Researcher: The target is a DUF4440 domain-containing protein from Gordonia. Where does the 77-residue minibinder sit on it?

Target: MSSDIEVDRELATLEPIFHRLPPRADRRAIGALLEPDFFEVGASGVVYTRHVVLDVVEQRYRDGQDPNDAAWTITDFHSIALATDAYLVTYRLRFQERLSRRCTLWRRRDSAWKALYHQGTACDPADATPS

Starting binder: MKIKVYERKALGNVVVAFDYNDKHYNVAIDIDDGEVLGANIFDEKGNFRPYYFDEDEDDDEMKKVKKIAKEAFKKYQ

A model of the two together, with the target as the first chain:
């Protein structure tokens, strides 16, 4: 039976697909990690359907998107069990000088994980300070 | 050494996870050809960032991390 830390570690292997294209991952590979009705909301409030997200992934794959190791760091990575096989992941993402908060709803079926929803919210660094 | 292997079948790779030198590492390895694809380096709080291996720029620690991951992958197969 998975512990909270084991689930956190498993989901940490998958969550970066939203911020950096994994090496050798194409449209089919990324699509296998998304529920049929997956969608996301960008930091601007724009809604992206599964189809649009996969089109973007495919374009990045063809363009050979160069991940910048210094470009992103994930902090405060945490999962919350919502049900037996449903988890909410939340974390802070730093991409260069931009800070955002992220959440992803992951569902586990037959030991395979699929994302149902992803959302990013841009942070004002000043708002991150307790007041 | 305690080593865990996570399969990411959709992505065609595995993640070899272990502690080394007071850090935690997730190293991704292609299932088909055994190529090391990259790593995530974790601190004590579980914060993490990517690392890409480069034979000209890897320090001794990262060379050892890569070797550990490759050896674990051979045993996993």
């Amino acid at each position: 039976m998975s512990s909270d830390i084991e689930v956190d570690r498993e989901l940490a292997t998958l969550e970066p697909i939203f911020h950096r294209l994994p090496p050798r991952a194409d449209r089919r590979a990324i699509g296998a990690l998304l529920e049929p009705d997956f969608f996301e909301v960008g930091a601007s409030g724009v809604v992206y359907t599964r189809h649009v997200v996969l089109d973007v992934v495919e374009q990045r794959y063809r363009d050979g998107q160069d991940p910048n190791d210094a470009a992103w760091t994930i902090t405060d990575f945490h999962s919350i069990a919502l049900a037996t096989d449903a988890y909410l992941v939340t974390y802070r993402l730093r991409f260069q000088e931009r800070l955002s908060r992220r959440c992803t709803l992951w569902r586990r079926r037959d030991s395979a994980w699929k994302a149902l929803y992803h959302q990013g919210t841009a942070c004002d660094p000043a708002d991150a300070t307790p007041s | 050494m305690k080593i865990k292997v996570y399969e990411r079948k959709a992505l065609g790779n595995v993640v070899v996870a272990f502690d080394y030198n007071d850090k935690h590492y997730n190293v991704a390895i292609d299932i088909d050809d055994g190529e090391v694809l990259g790593a995530n380096i974790f601190d004590e709080k579980g914060n993490f960032r990517p690392y890409y291996f480069d034979e000209d720029e890897d320090d001794d620690e990262m060379k050892k991390v890569k070797k550990i991951a490759k050896e674990a992958f051979k045993k996993y197969q």

Modeller: Its strands and loops cover the target's helix from Glu6 to Leu14, the loop around Arg24, a helical patch at Leu33 and the strand from Trp72 to Thr75. All structures and outcomes here are computed, with nothing measured in a lab.

Researcher: What does changing the binder's alanine 10 to valine do?

Modeller: Predicted affinity decreases sharply. This loop alanine rests against target Leu33, and the mutant cannot be placed reliably, which suggests little room for a branched side chain.

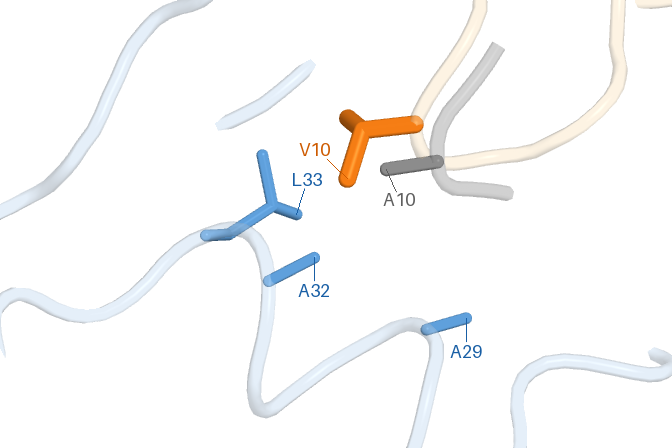
Alanine 10 to valine near target Ala29, Ala32 and Leu33, with the old side chain gray, the new orange and target residues blue. These views use one predicted model apiece and draw its polar contacts as dashes; the text follows the consensus of the predictions, so the two can differ.

Researcher: And valine 15 to leucine with phenylalanine 48 to isoleucine?

Modeller: The pair is expected to hurt greatly. On the binder's strands, Val15 touches target Thr13, while Phe48 nestles among target Ala12, Trp72, Ile74 and Phe77. No dependable complex emerges, and either substitution could be responsible.

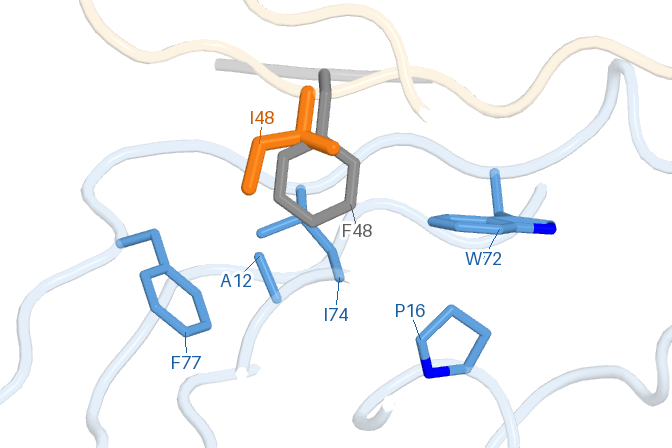
Phenylalanine 48 to isoleucine among target Ala12, Trp72, Ile74 and Phe77.

Researcher: What about asparagine 47 to aspartate?

Modeller: It comes out far behind in the prediction. This fifth-strand position still touches target Thr75 and gains a hydrogen bond to the backbone of target Asp76. However, it brings two negative charges together, and their repulsion probably outweighs that bond.

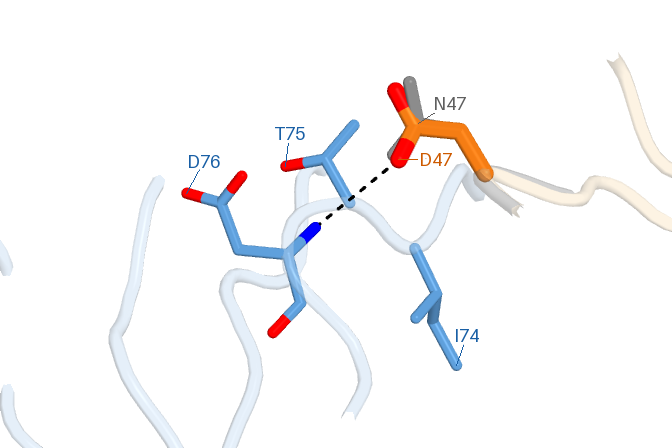
Asparagine 47 to aspartate beside target Thr75 and Asp76.

Researcher: How does aspartate 33 to valine fare?

Modeller: Predicted binding is reduced. The loop aspartate forms a salt bridge with target Arg24, which valine cannot. Binder Asp32 picks up a bridge to that arginine, apparently without making up the loss.

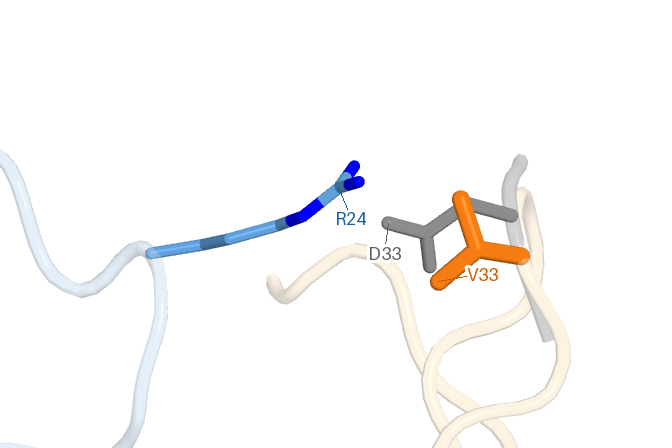
Aspartate 33 to valine near target Arg24.

Researcher: And aspartate 33 to tyrosine?

Modeller: That is expected to reduce affinity severely. The same salt bridge goes, and a bulky ring may be harder to accommodate, though the mutant's placement is too uncertain to tell.

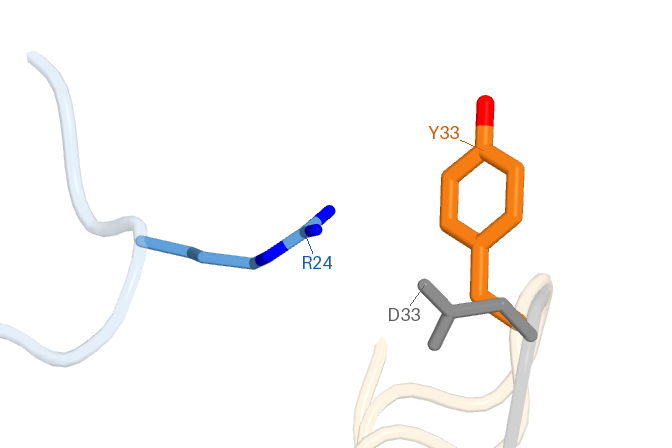
Aspartate 33 to tyrosine near target Arg24.

Researcher: What happens with leucine 37 to valine?

Modeller: Predicted affinity decreases. From the fourth strand, leucine reaches target Pro23 and Arg24. Valine only grazes the proline, so length seems to matter as well as hydrophobicity.

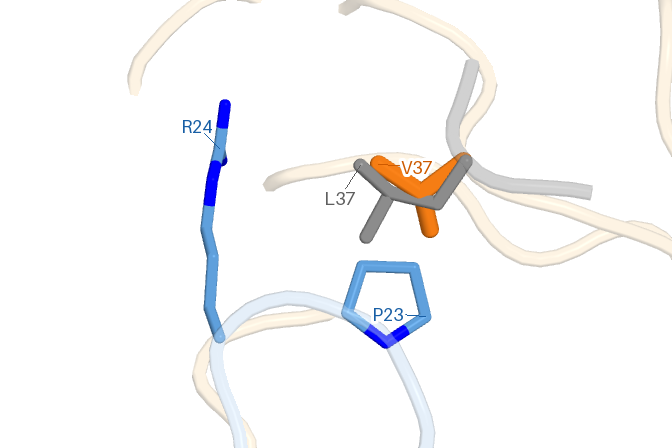
Leucine 37 to valine beside target Pro23 and Arg24.

Researcher: Take alanine 10 to leucine with phenylalanine 42 to tyrosine.

Modeller: Predicted binding is greatly reduced. Both enlarge nonpolar contact residues, the alanine facing target Leu33 and the fourth-strand phenylalanine facing target Ala12. Crowding is plausible, but there is no trustworthy arrangement to show where.

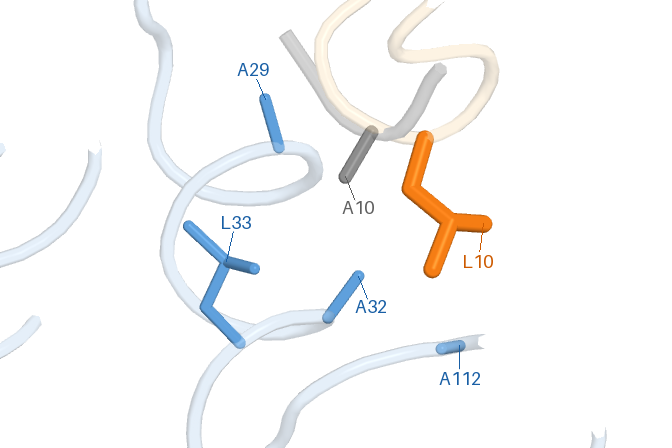
Alanine 10 to leucine near target Ala29, Ala32 and Leu33.

Researcher: What does phenylalanine 48 to methionine do alone?

Modeller: It is expected to hurt badly, and the binder's position becomes uncertain. A flexible chain may fill the hollow by target Trp72 and Phe77 less well than a flat aromatic ring, which may also steady this residue's backbone hydrogen bond with target Ile74.

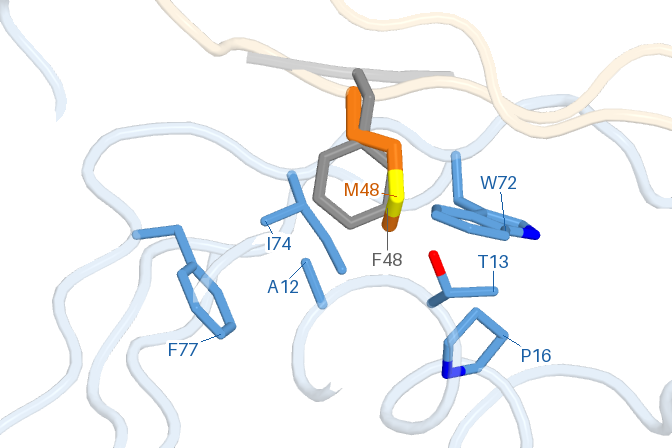
Phenylalanine 48 to methionine among target Ala12, Trp72, Ile74 and Phe77.

Researcher: How about lysine 4 to arginine plus leucine 11 to isoleucine?

Modeller: This mutant falls far behind in the prediction. Originally, the first-strand lysine pairs with target Glu6, and the loop leucine lies against target Ala29 and Leu33. Charge and hydrophobicity are preserved, hinting at shape, but without a reliable complex the cause stays open.

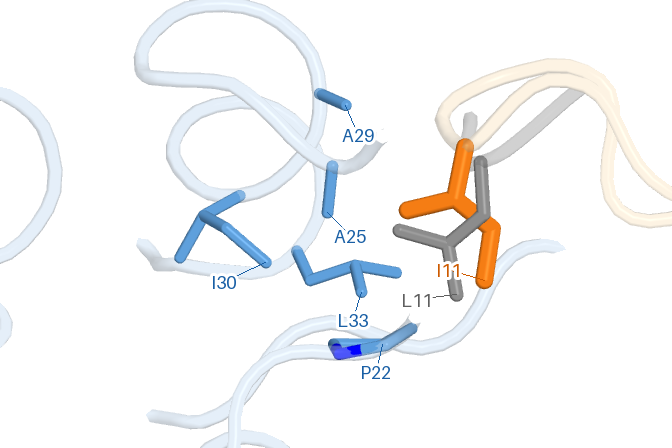
Leucine 11 to isoleucine near target Pro22, Ala29 and Leu33.

Researcher: And glutamate 57 to lysine?

Modeller: Predicted binding is improved, and this mutant becomes the current lead. Neither residue at this loop position touches the target consistently, so the contacts do not explain the gain.

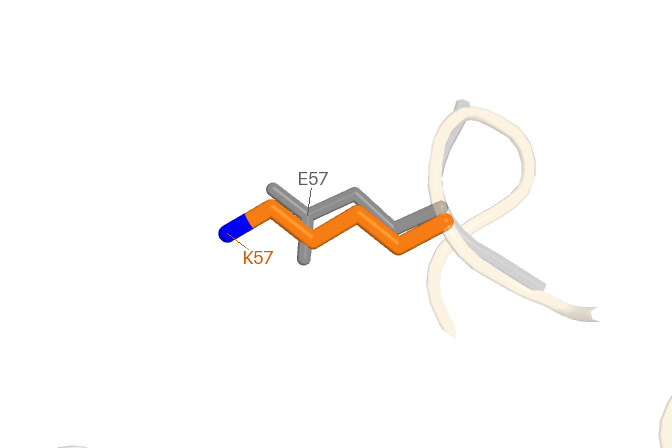
Glutamate 57 to lysine, with no target residue close enough to draw.

Researcher: On that background, what does tyrosine 6 to phenylalanine do?

Modeller: Predicted affinity drops steeply. In the current lead, this first-strand tyrosine lies against target Glu10 and hydrogen-bonds to target Glu6. Phenylalanine keeps the former contact and adds target Thr13, so the missing hydroxyl is the likely cost.

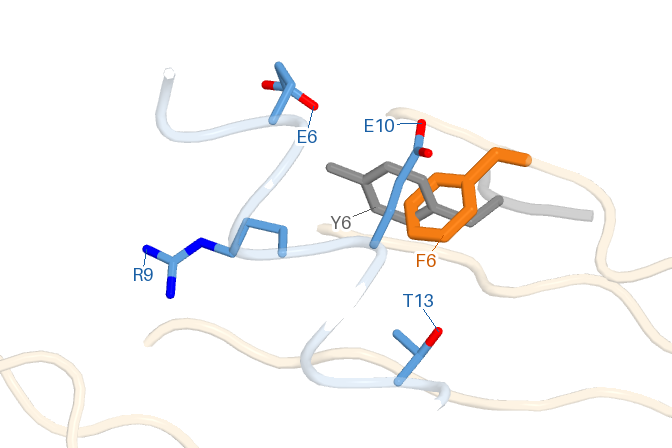
Tyrosine 6 to phenylalanine beside target Glu6, Glu10 and Thr13.

Researcher: How does asparagine 47 to aspartate behave in the current lead?

Modeller: It is expected to hurt. Contact with target Thr75 remains, but the carboxylate again sits near target Asp76, consistent with repulsion in both backgrounds.

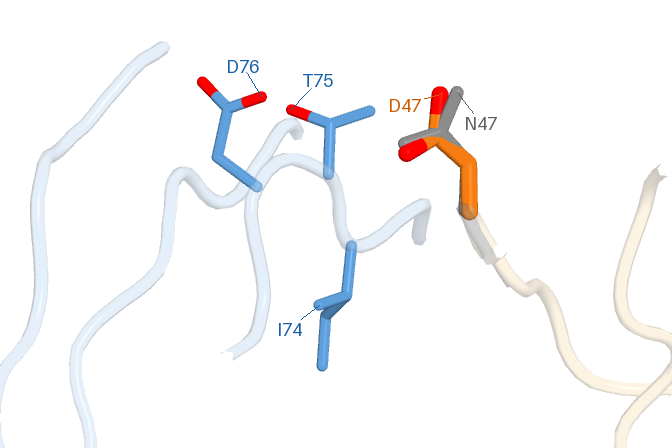
Asparagine 47 to aspartate near target Ile74, Thr75 and Asp76.

Researcher: Consider glutamate 35 to lysine, proline 50 to glutamate and tyrosine 52 to isoleucine.

Modeller: Together they are expected to reduce affinity greatly. In the binder's loops, Lys35 gives up a salt bridge with target Arg24, and Ile52 loses the tyrosine's hydrogen bond to target Arg20. Binder Glu50, on the fifth strand, stays against target Trp72 and bridges to that same Arg20, seemingly too little compensation. No single substitution can be blamed.

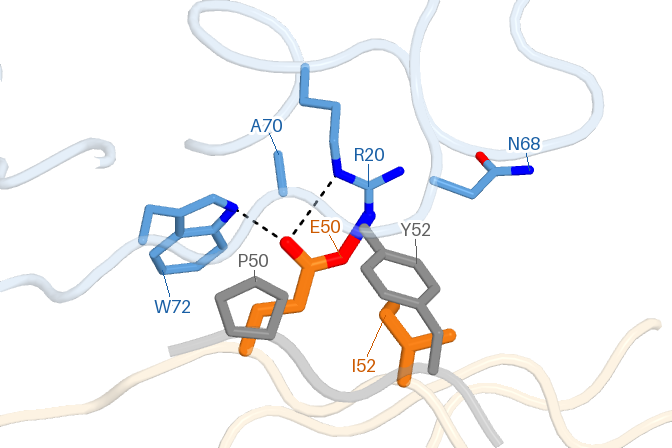
Proline 50 to glutamate and tyrosine 52 to isoleucine near target Arg20, Asn68, Ala70 and Trp72.

Researcher: What about glycine 38 to glutamate?

Modeller: Predicted affinity increases, and the substitution is kept. Glycine makes no lasting contact from the fourth strand, whereas glutamate reaches target Pro23, probably covering unused surface.

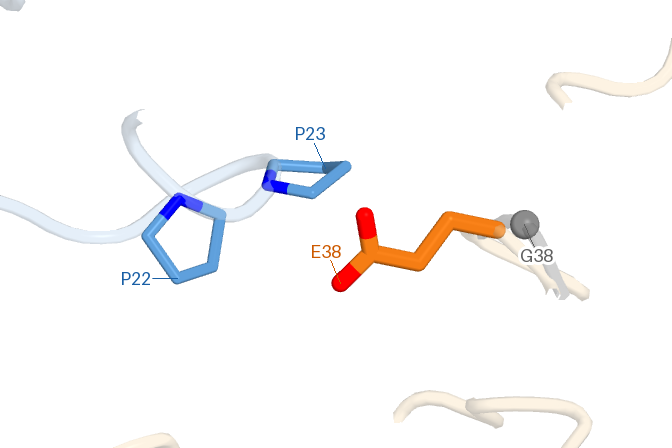
Glycine 38 to glutamate beside target Pro22 and Pro23.

Researcher: And alanine 17 to glycine, isoleucine 31 to glutamate and lysine 64 to glutamate?

Modeller: This mutant comes out ahead in the prediction, so all three join the current lead. They sit in a strand, a loop and the helix respectively, none engaging the target steadily. Elsewhere, binder Tyr6, Leu11 and His24 gain contacts with target Thr13, Pro22 and Arg9 respectively, suggesting an indirect adjustment that no one substitution can claim.

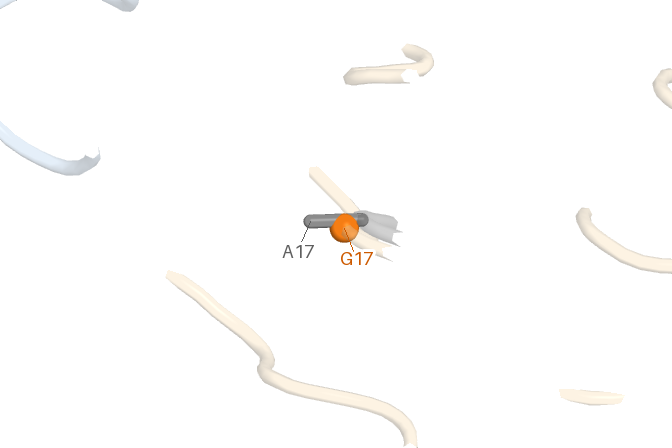
Alanine 17 to glycine, with no target residue within drawing range.

Researcher: What follows from aspartate 30 to phenylalanine with phenylalanine 48 to methionine?

Modeller: Predicted binding is essentially unchanged, and neither is kept. On the third strand, binder Phe30 trades a salt bridge with target Arg24 for close contact with it and target Pro23, while binder Asp32 takes up a bridge. Binder Met48 keeps the backbone bond but misses target Phe77. Either the new ring or the changed background might explain why methionine is tolerated here.

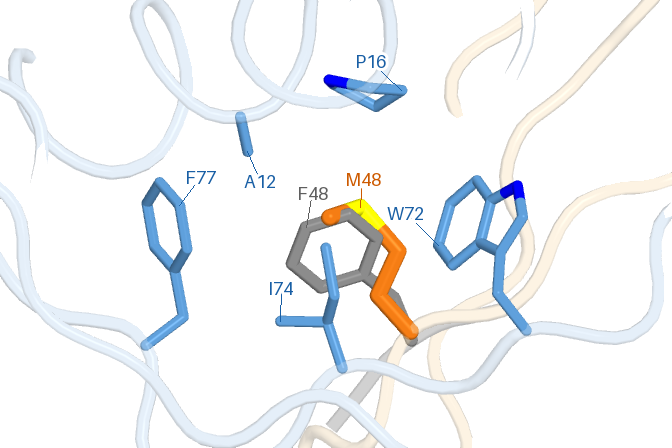
Phenylalanine 48 to methionine near target Trp72, Ile74 and Phe77.

Researcher: How about arginine 8 to methionine, glutamate 35 to glutamine and phenylalanine 48 to leucine?

Modeller: Predicted affinity decreases markedly. Binder Met8, on the first strand, loses a hydrogen bond to the backbone of target Thr13. Binder Gln35 only brushes target Arg24, and binder Leu48 falls short of target Phe77. Any of these losses could contribute.

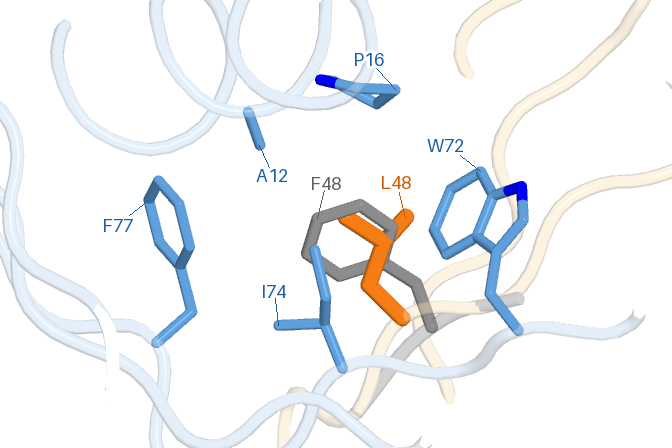
Phenylalanine 48 to leucine among target Ala12, Trp72, Ile74 and Phe77.

Researcher: And arginine 8 to glutamine with asparagine 26 to serine?

Modeller: The pair is expected to enhance affinity, and both carry forward. Binder Gln8 still touches target Leu14 and now hydrogen-bonds to the side chain of target Thr13 as well as its backbone. Binder position 26, on the third strand, only skims the target either way. The extra bond may help, but other contacts shift too, and the substitutions' effects cannot be separated.

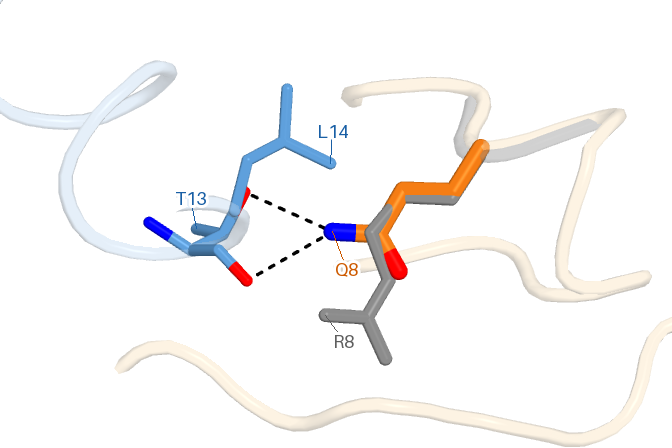
Arginine 8 to glutamine beside target Thr13 and Leu14.

Researcher: What does aspartate 19 to glutamine do?

Modeller: It comes out behind the current lead in the prediction. Either residue scarcely reaches target Arg9 from the second strand. Despite some new contacts elsewhere, binder Tyr6 loses its hydrogen bond to target Glu6, and binder Gln8 its bond to the backbone of target Thr13, so the cost may be indirect.

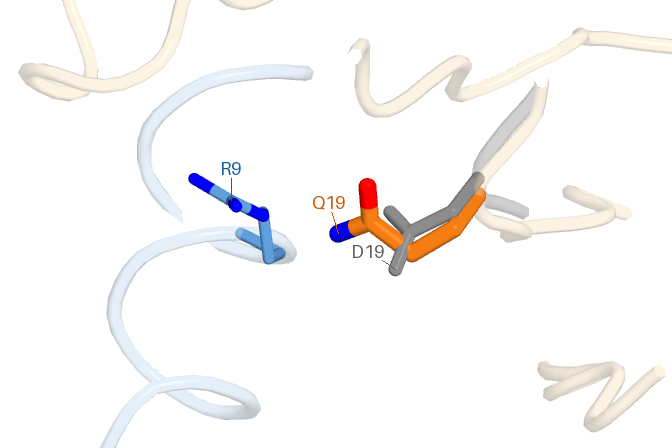
Aspartate 19 to glutamine near target Arg9.

Researcher: Which design is best overall?

Modeller: The one combining binder Gln8, Gly17, Ser26, Glu31, Glu38, Lys57 and Glu64. It is far ahead of the start in the prediction, with a confidently modelled interface where its Glu38 also forms a salt bridge with target Arg20.

Final binder: MKIKVYEQKALGNVVVGFDYNDKHYSVAIDEDDGEVLEANIFDEKGNFRPYYFDEDKDDDEMKEVKKIAKEAFKKYQ

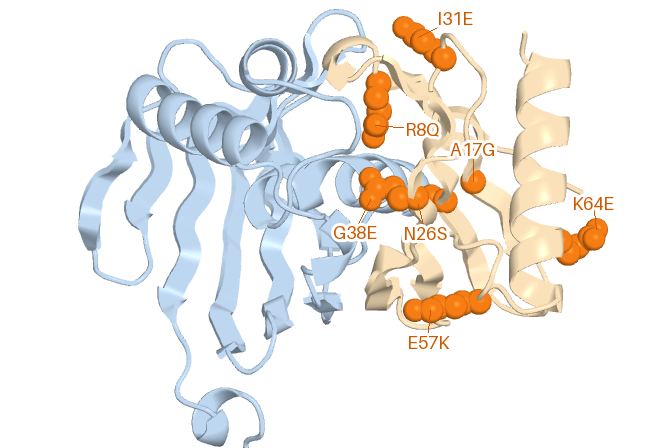
The final complex, with the target pale blue, the binder pale orange and side chains that differ from the start as orange spheres.

Researcher: So what does this target want from a binder?

Modeller: The predictions favor phenylalanine at binder position 48, filling the hollow by target Trp72 and Phe77 while its backbone pairs with target Ile74. Along the target's helix they favor hydrogen-bonding side chains, with binder Tyr6 facing target Glu6 and binder Gln8 facing target Thr13. Near target Leu33, the preferred design keeps a small Ala10 and a hydrophobic Leu11. The target's loop from Arg20 to Arg24 suits acidic partners, such as binder Asp33 and Glu38, alongside the nonpolar reach of binder Leu37.

On the binder, the predictions argue against enlarging position 10, shortening 37, removing the hydroxyl at 6 or the charge at 33, and placing an acid at 47 beside target Asp76. Replacing the ring at 48 is risky, as it is tolerated in only one combination.